The target is a C-type lysozyme inhibitor domain-containing protein from Salipiger sp. IMCC34102.

Target sequence: MRFSLIVAVTTAFGTAVSADPSFLLDLDARDVTVSTVDYACGEDERIAVEYVNFDTNMLALMPVDGVPRVFVNVLSGSGARYVSGPYEWWSKGDGATLTDLTKDEAAVECTAVDR

Starting antibody Fv, with its heavy chain (HC) and light chain (LC) each numbered sequentially: VH: EVQLQESGPSLVKPSQTLSLTCSVTGDSVKSHAWSWIRKFPGNKLEYMGYIKKDGYTKYHPSLKSRISITRDTSKNQYYLQLNSVTTEDTATYYCASMSSMVWGAGTTVTVSS VL: DIVLTQSPATLSVTPGDSVSLSCRASQSVHYNLHWYQQKSHESPRLLIKYADERMSGIPSRFSGSGSGTDFTLSINSVETEDFGMYFCQQLYLFPYTFGGGTKLEIK

The predicted pose of the binder on its target:
């Protein structure tokens, strides 16, 4: 049993061009600061977190379960609090925690390590 | 000290399912994350996937339609199931602890008619 | 996928020589680069974790260095028991990957 689906799309003129969003953040902007902190987390896991700050934007970049995520700073009464989807990264001094806010589980405790 | 030992068939026919068992001693399979890794002829290593202590699994994209990693905490074992094997799945298969990065002894599986 | 390129593929030395094995990543893995030794008919043994942390029980002649994309495993005064395969592994981004290996063999 065989069947074929043939879909022909003909565009009379013009080439399709990639449409970019009209609002762009250029990370080559002149006042970008980047600092990387290596953390020891839980049992023998290390997470390198890149803190990227420019203008009023404060970001923390890190992998969670091998997937790169952008965490955005949010208001905090103590330390620095960042969120990315269901995750919260909270840091103060050498200490930090990673929490999955959708789960009733203890936060993963992390400590900055010297390099 | 955690120790891991793979067991299962050494020969599987094409199109069949490869099923391997990793027996864990010295630690609880529920308390840590565990992985399967294979080494092809020619010394190429592939990280196939893992299972975390909360049961979350993650699989290599090239395998995600065919692979399953599960565990049985009452037996202190975890398992690899690889469906629809071909001769390209011939390899030495290792189980490994993600936290201590200790590997089992390995078991060689040949896929051949 | 992050590609790890190990060089040289084979390194022939006399016991007592000091050697350096290279692992280069196609993009930064920061410090999440690990070194294994695998001898014939044995499972891989973790030597160095997180670029430079030597595992307990590993002789001090082994050391690791580097970060980002360029990593080195150094063996000072190679002993006969050191011959075999050496692999690097990144655990930074999934899928986690291995280098192609360096075979350390007797000249």
């Amino acid at each position: 049993m065989r069947f074929s689906l043939i879909v022909a799309v003909t565009t009379a003129f013009g080439t399709a061009v990639s449409a970019d969003p009209s609002f762009l953040l250029d990370l080559d902007a002149r006042d970008v600061t980047v600092s990387t902190v290596d953390y020891a987390c839980g049992e023998d896991e290390r997470i390198a977190v890149e803190y990227v700050n420019f203008d009023t934007n404060m970001l923390a970049l890190m992998p969670v379960d091998g997937v790169p995520r952008v965490f955005v700073n949010v208001l905090s009464g103590s330390g620095a609090r960042y969120v990315s989807g269901p995750y919260e990264w909270w840091s103060k001094g050498d200490g930090a925690t990673l929490t999955d806010l959708t789960k009733d589980e203890a936060a993963v405790e992390c400590t900055a390590v010297d390099r | 000290e955690v120790q891991l030992q793979e067991s299962g068939p050494s020969l599987v026919k094409p199109s069949q399912t490869l099923s391997l068992t990793c027996s864990v001693t010295g630690d609880s399979v529920k308390s840590h994350a565990w992985s399967w890794i294979r080494k092809f002829p020619g010394n190429k290593l592939e990280y196939m996937g893992y299972i975390k202590k909360d049961g979350y699994t993650k699989y290599h994209p090239s395998l995600k339609s065919r692979i399953s990693i599960t565990r049985d905490t009452s037996k202190n074992q975890y398992y690899l199931q690889l469906n629809s094997v071909t001769t390209e799945d011939t390899a030495t298969y290792y189980c490994a602890s993600m936290s201590s990065m200790v590997w089992g002894a390995g078991t060689t599986v040949t896929v051949s008619s | 996928d992050i590609v790890l390129t190990q060089s040289p593929a084979t390194l022939s030395v006399t016991p007592g020589d000091s050697v350096s094995l290279s692992c280069r990543a196609s993009q930064s893995v920061h410090y999440n680069l690990h070194w294994y030794q695998q001898k014939s008919h044995e499972s891989p043994r973790l030597l160095i974790k997180y670029a430079d942390e030597r595992m307990s029980g590993i002789p001090s002649r082994f050391s690791g260095s580097g970060s980002g994309t360029d990593f080195t495993l150094s063996i000072n005064s190679v002993e006969t028991e050191d011959f075999g395969m050496y692999f690097c592994q990144q655990l930074y981004l999934f899928p986690y990957t291995f280098g192609g290996g360096t075979k350390l063999e007797i000249k």

All structures and effects on binding described here are computed rather than measured.

Do LC Tyr31Trp and LC Tyr50Leu together push the binder's affinity up or down?

Prediction: Far down, with no reliable binding pose. LC Tyr31 rests against target Arg115. LC Tyr50, in CDR-L2, packs against target Arg46, hydrogen-bonds to the backbone of Asp44 and Arg46, and reaches Arg115 through its own backbone. Leucine lacks both ring and hydroxyl, but either replacement could be responsible. The starting design remains the parent sequence, which changes only when a mutant improves on it.

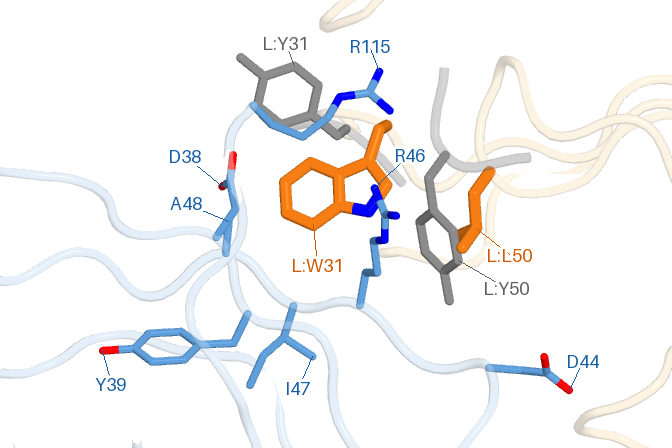
LC Tyr31Trp and Tyr50Leu near target Asp44, Arg46 and Arg115, with old side chains gray, new ones orange and target residues blue. These views use one predicted model apiece and draw its polar contacts as dashes; the text follows the consensus of the predictions, so the two can differ.

What's the verdict on LC Glu53Trp?

Prediction: Unfavourable, with much weaker binding. LC Glu53, in CDR-L2, forms salt bridges with target Arg46 and Arg115. Bulky, uncharged tryptophan cannot supply these, which may be why the mutant finds no dependable pose.

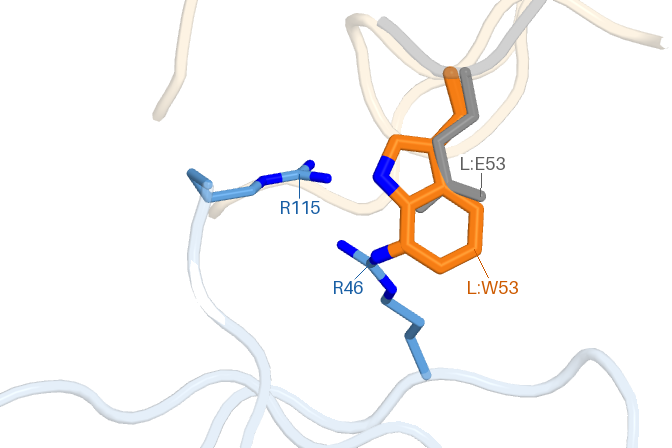
LC Glu53Trp with target Arg46 and Arg115.

What consequence does LC Glu53Thr have for binding?

Prediction: Binding becomes much weaker, and the pose is again uncertain. Threonine is small and polar, so bulk alone cannot explain both results here. The shared loss is the negative charge facing the target's two arginines.

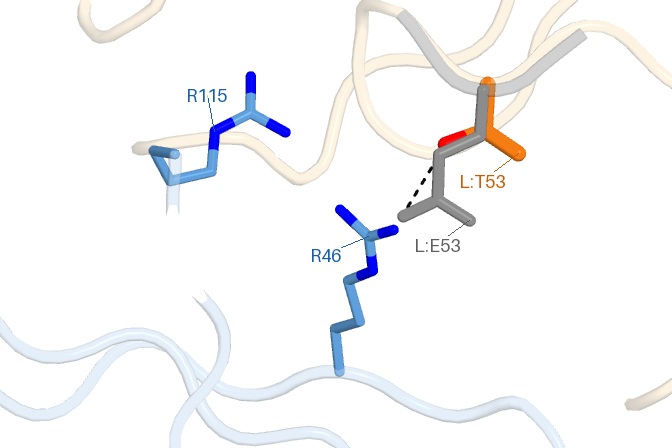
LC Glu53Thr with target Arg46 and Arg115.

I need a binder at least as good as the parent sequence. Does the HC Ser99Arg mutant clear that bar?

Prediction: Yes, it roughly matches it. HC Ser99, in CDR-H3, only grazes target Glu43 and Asp44, whereas arginine forms a salt bridge with Glu43. The cost of desolvating the charges and ordering a long side chain may cancel the benefit. Serine stays.

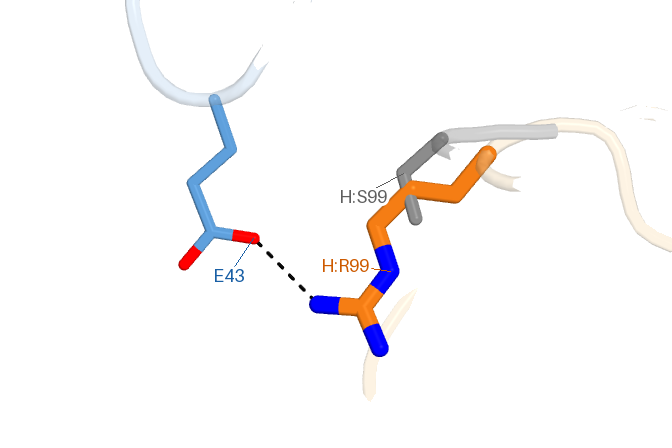
HC Ser99Arg with target Glu43.

I'd welcome your opinion: does LC Leu93His move affinity up or down?

Prediction: Sharply down. LC Leu93, in CDR-L3, lies against target Pro68, a nonpolar pairing. Histidine's flat, polar ring probably suits that surface poorly, and no convincing pose emerges.

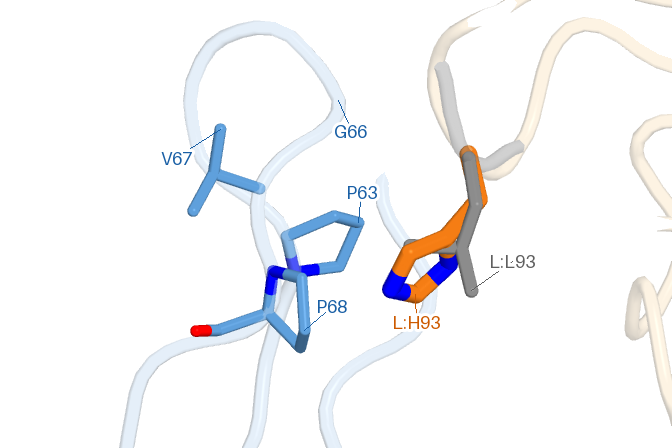
LC Leu93His laid onto the parent sequence's pose, with target Pro63, Gly66, Val67 and Pro68.

What's the verdict on LC Tyr31Arg?

Prediction: Neutral, with binding about unchanged. Arginine at this CDR-L1 position packs against target Arg115 as tyrosine does, despite bringing two positive charges close. Its flat guanidinium group may stand in for the ring. The replacement is not kept.

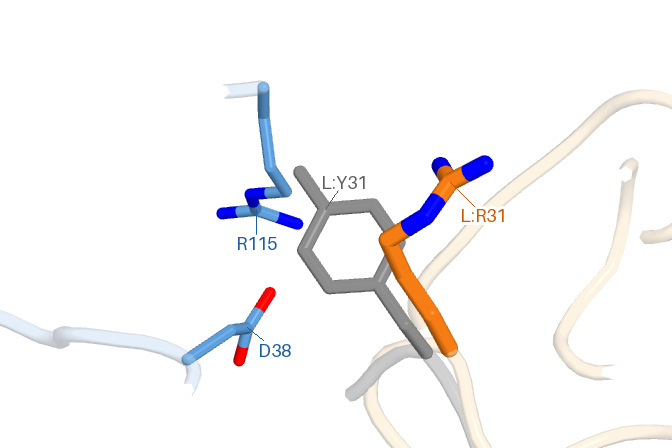
LC Tyr31Arg with target Asp38 and Arg115.

What consequence do LC Tyr50Lys and LC Tyr96Lys have together?

Prediction: Binding becomes far weaker, with no settled pose. Lysine at LC 50 removes the ring against target Arg46 and puts a positive charge near that arginine. LC Tyr96, in CDR-L3, only brushes target Asp65 and Gly66, though it could also support the pairing of the antibody chains. The two effects cannot be separated.

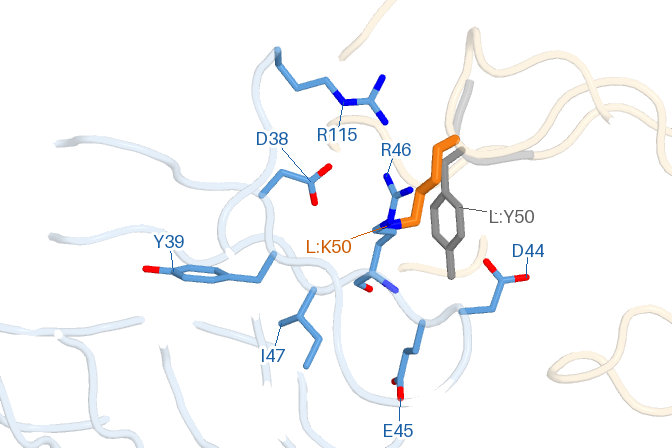
LC Tyr50Lys laid onto the parent sequence's pose, with target residues including Asp44, Arg46 and Arg115.

Is a mutant with LC Asn32Glu and LC Lys49Glu at least as good as the parent sequence?

Prediction: No, it falls far short and lacks a trustworthy pose. LC Asn32 has little contact with target Arg46, while the framework residue LC Lys49 forms a salt bridge with target Asp44. Turning that attraction into repulsion is a plausible cause, although neither replacement is tested alone.

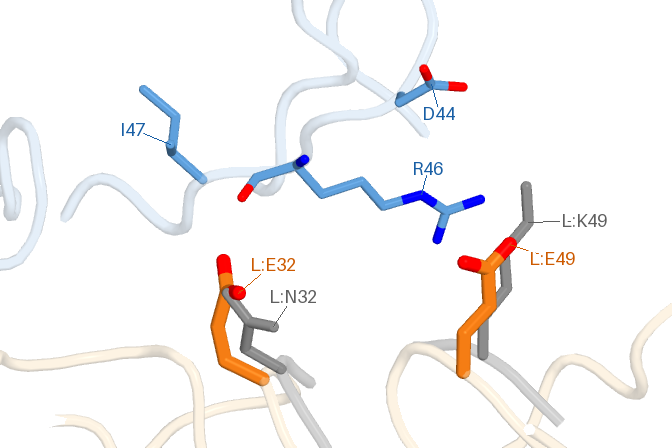
LC Asn32Glu and Lys49Glu with target Asp44, Arg46 and Ile47.

Does LC Leu93Met push affinity up or down?

Prediction: A long way down, without a reliable pose. Methionine is nonpolar, yet it fares as poorly as histidine. This suggests that the contact with target Pro68 depends on leucine's branched shape as well as its hydrophobicity.

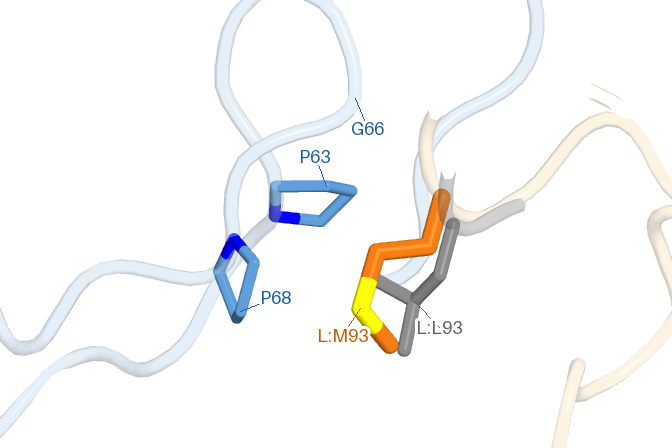
LC Leu93Met with target Pro63, Gly66 and Pro68.

What's the verdict on LC Asp52Glu with LC Tyr96Phe?

Prediction: Strongly unfavourable, with much weaker binding and an uncertain pose. LC Asp52, in CDR-L2, forms a salt bridge with target Arg115, and glutamate keeps the charge but lengthens its reach. Phenylalanine removes a hydroxyl from a residue scarcely touching target Asp65 and Gly66. The contacts do not explain so large a loss from two conservative replacements.

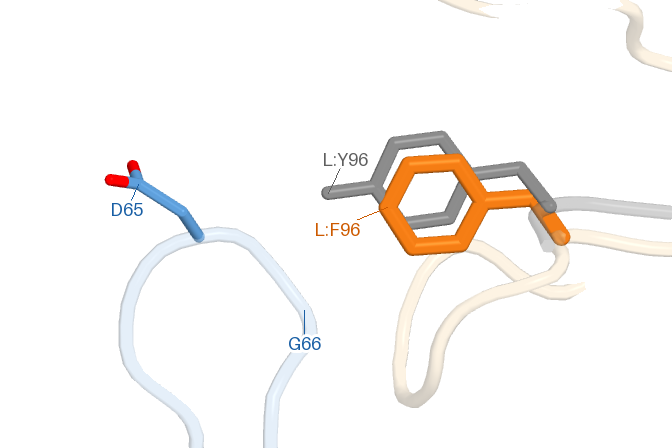
LC Tyr96Phe with target Asp65 and Gly66.

What consequence does LC Tyr92Gln have for binding?

Prediction: Little or none. LC Tyr92, in CDR-L3, packs against target Pro63, whereas glutamine only skims Pro63 and Gly66. HC Tyr50 also loses its hydrogen bond to the backbone of target Asp65, and HC Lys52 its packing there. These contacts appear dispensable in this mutant, but without a gain the tyrosine stays.

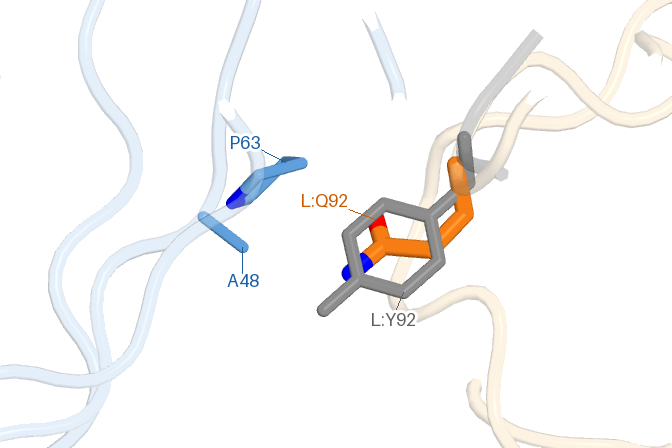
LC Tyr92Gln with target Ala48 and Pro63.

The bar is to match the parent sequence. Does HC Tyr50Arg clear it?

Prediction: Yes, and surpasses it. HC Tyr50, in CDR-H2, hydrogen-bonds to the backbone of target Asp65, while arginine forms a salt bridge with its side chain. HC Lys58 also gains a salt bridge and a hydrogen bond to Asp65. More positive charge probably suits this acidic loop. This mutant becomes the parent sequence.

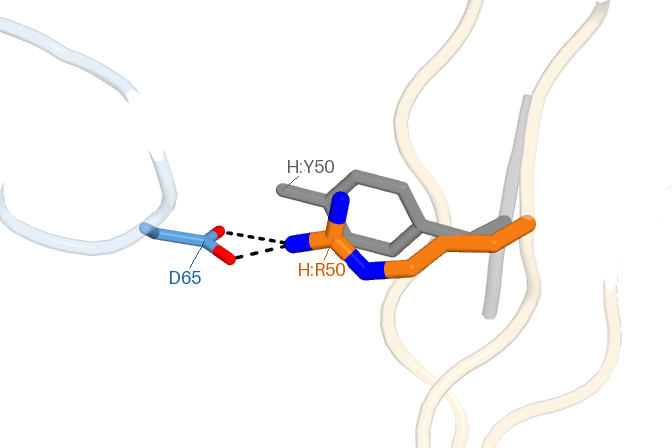
HC Tyr50Arg with target Asp65.

In your opinion, does LC Tyr50Gln send affinity up or down?

Prediction: Steeply down, leaving no dependable pose. This single replacement shows that LC Tyr50 matters in its own right. Glutamine can form hydrogen bonds, but presumably cannot both cover target Arg46 and reach the backbone of Asp44 and Arg46 as tyrosine does.

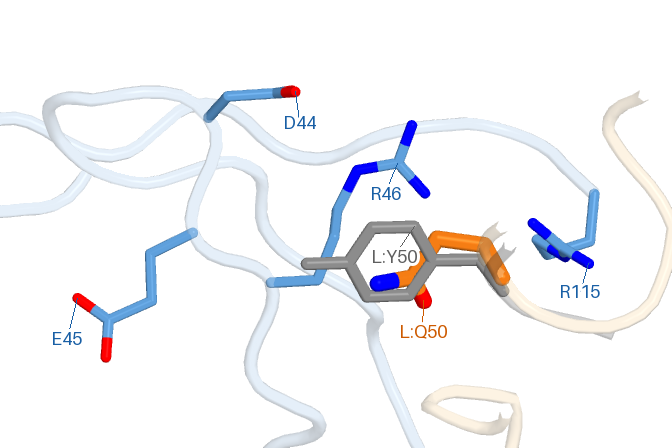
LC Tyr50Gln with target Asp44, Glu45, Arg46 and Arg115.

What's the verdict on LC Tyr50Leu with LC Tyr96Phe?

Prediction: Unfavourable, with far weaker binding and no convincing pose. Leucine cannot reproduce tyrosine's side-chain hydrogen bonds to target Asp44 and Arg46, and phenylalanine drops the hydroxyl near target Gly66. Every mutant lacking LC Tyr50 so far fares badly, making that loss the likelier cause, though LC Tyr96Phe may contribute.

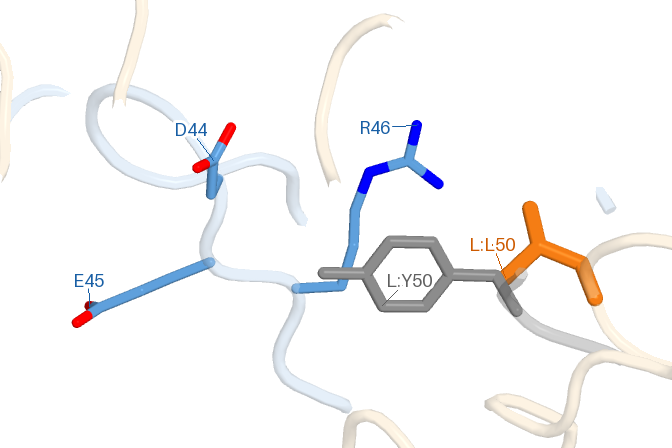
LC Tyr50Leu with target Asp44, Glu45 and Arg46.

What consequence does LC Phe94Met have for binding?

Prediction: Essentially none. Both residues at this CDR-L3 position pack against target Gly66 and share a backbone-to-backbone hydrogen bond with it, which needs no particular side chain. HC Lys58 loses its salt bridge and hydrogen bond to target Asp65 without evident cost. The parent sequence stands.

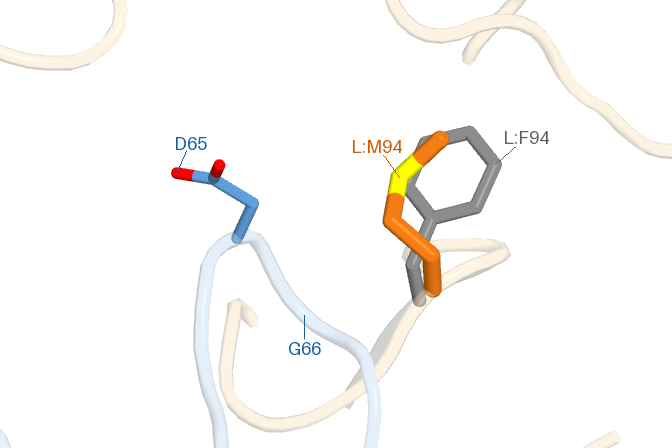
LC Phe94Met with target Asp65 and Gly66.

I need to equal the parent sequence or better. Does LC Phe94Ala manage that?

Prediction: Yes, and exceeds it. Alanine retains the packing and backbone hydrogen bond with target Gly66, and LC Tyr96 now packs against Gly66 and hydrogen-bonds to its backbone. A small side chain may let the loops approach more closely than phenylalanine or methionine allows. HC Lys58 again loses its two bonds to target Asp65. LC Phe94Ala joins HC Tyr50Arg in the parent sequence.

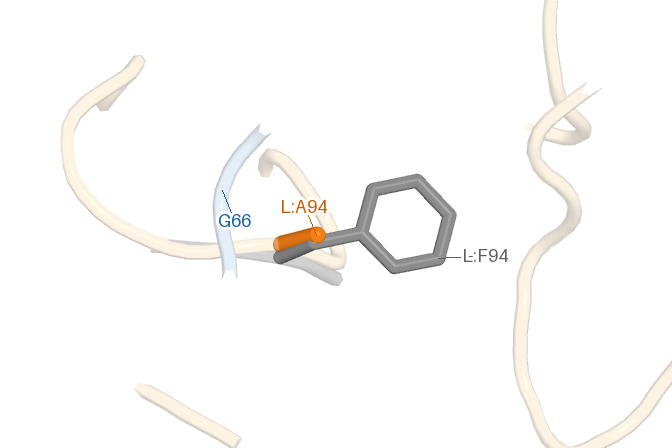
LC Phe94Ala with target Gly66.

Do HC Asp54Ile and HC Tyr56Leu push affinity up or down?

Prediction: Down. In CDR-H2, HC Asp54 forms a salt bridge with target Lys103, albeit near the like-charged Glu105, and HC Tyr56 packs against Lys103. Isoleucine hardly reaches Glu105, and leucine hardly reaches Lys103. Also lost are HC Arg50's salt bridge and HC Lys52's packing with target Asp65, plus LC Tyr96's hydrogen bond to target Gly66. The pair seems to loosen this whole side of the interface, and neither is kept.

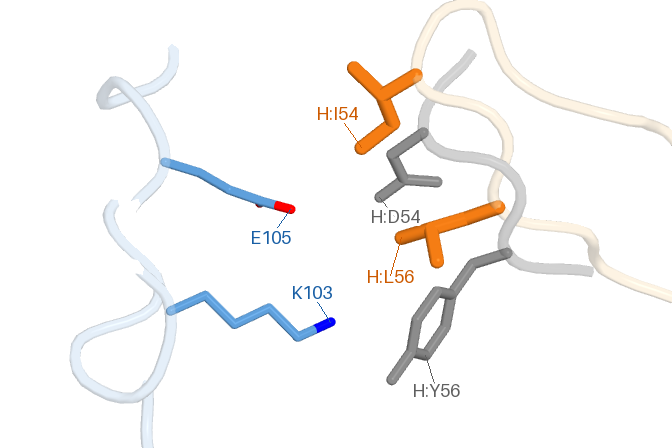
HC Asp54Ile and Tyr56Leu with target Lys103 and Glu105.

What's the verdict on HC Lys58Ala with HC Met98Arg?

Prediction: Favourable: binding improves. HC Lys58, in CDR-H2, packs against target Asp65, which alanine only grazes. HC Met98, in CDR-H3, has no consistent target contact, and arginine just brushes target Glu43. Longer-range attraction to the acidic loop could help, but these contacts do not explain the gain, and neither replacement can be credited alone. Both are kept.

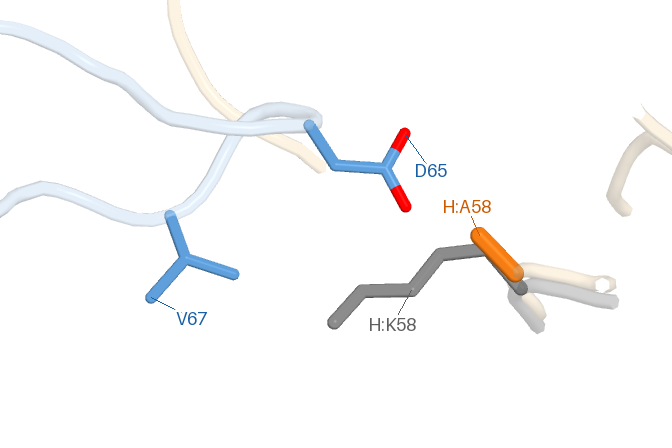
HC Lys58Ala with target Asp65 and Val67.

The best design overall carries HC Tyr50Arg, HC Lys58Ala, HC Met98Arg and LC Phe94Ala. It has a confidently modelled interface and is predicted to bind far better than the starting design.

Final sequence: VH: EVQLQESGPSLVKPSQTLSLTCSVTGDSVKSHAWSWIRKFPGNKLEYMGRIKKDGYTAYHPSLKSRISITRDTSKNQYYLQLNSVTTEDTATYYCASRSSMVWGAGTTVTVSS VL: DIVLTQSPATLSVTPGDSVSLSCRASQSVHYNLHWYQQKSHESPRLLIKYADERMSGIPSRFSGSGSGTDFTLSINSVETEDFGMYFCQQLYLAPYTFGGGTKLEIK

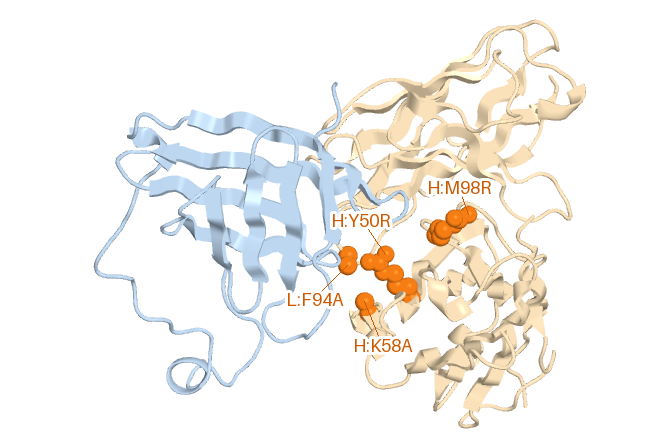
The whole final complex, with the target pale blue, the binder pale orange and side chains that differ from the start as orange spheres.

Against this target, the predictions favor a binder that matches charge patch by patch. Target Arg46 and Arg115 call for acidic partners, supplied by LC Asp52 and Glu53, alongside the ring and hydroxyl of LC Tyr50. The target's acidic residues suit basic partners: LC Lys49 meets Asp44, HC Lys52 meets Asp65, and HC Arg50 bridges both Glu45 and Asp65 in the final model. HC Asp54 and Tyr56 hold target Lys103. HC His32 and LC His30 hydrogen-bond to target Glu43 and Glu50 respectively, though neither is tested.

Around target Gly66 and Pro68, the predictions favor close fit: leucine at LC 93, a small residue at LC 94, and tyrosine at LC 96 to bond with the target's backbone. LC 31, LC 92 and HC 99 tolerate the replacements tried, without gain. The changes to avoid are removing the charge at LC 53 and replacing LC Tyr50 or Leu93. Reversing the charge at LC 49 and making HC 54 and 56 aliphatic also look risky, although that evidence comes only from paired replacements.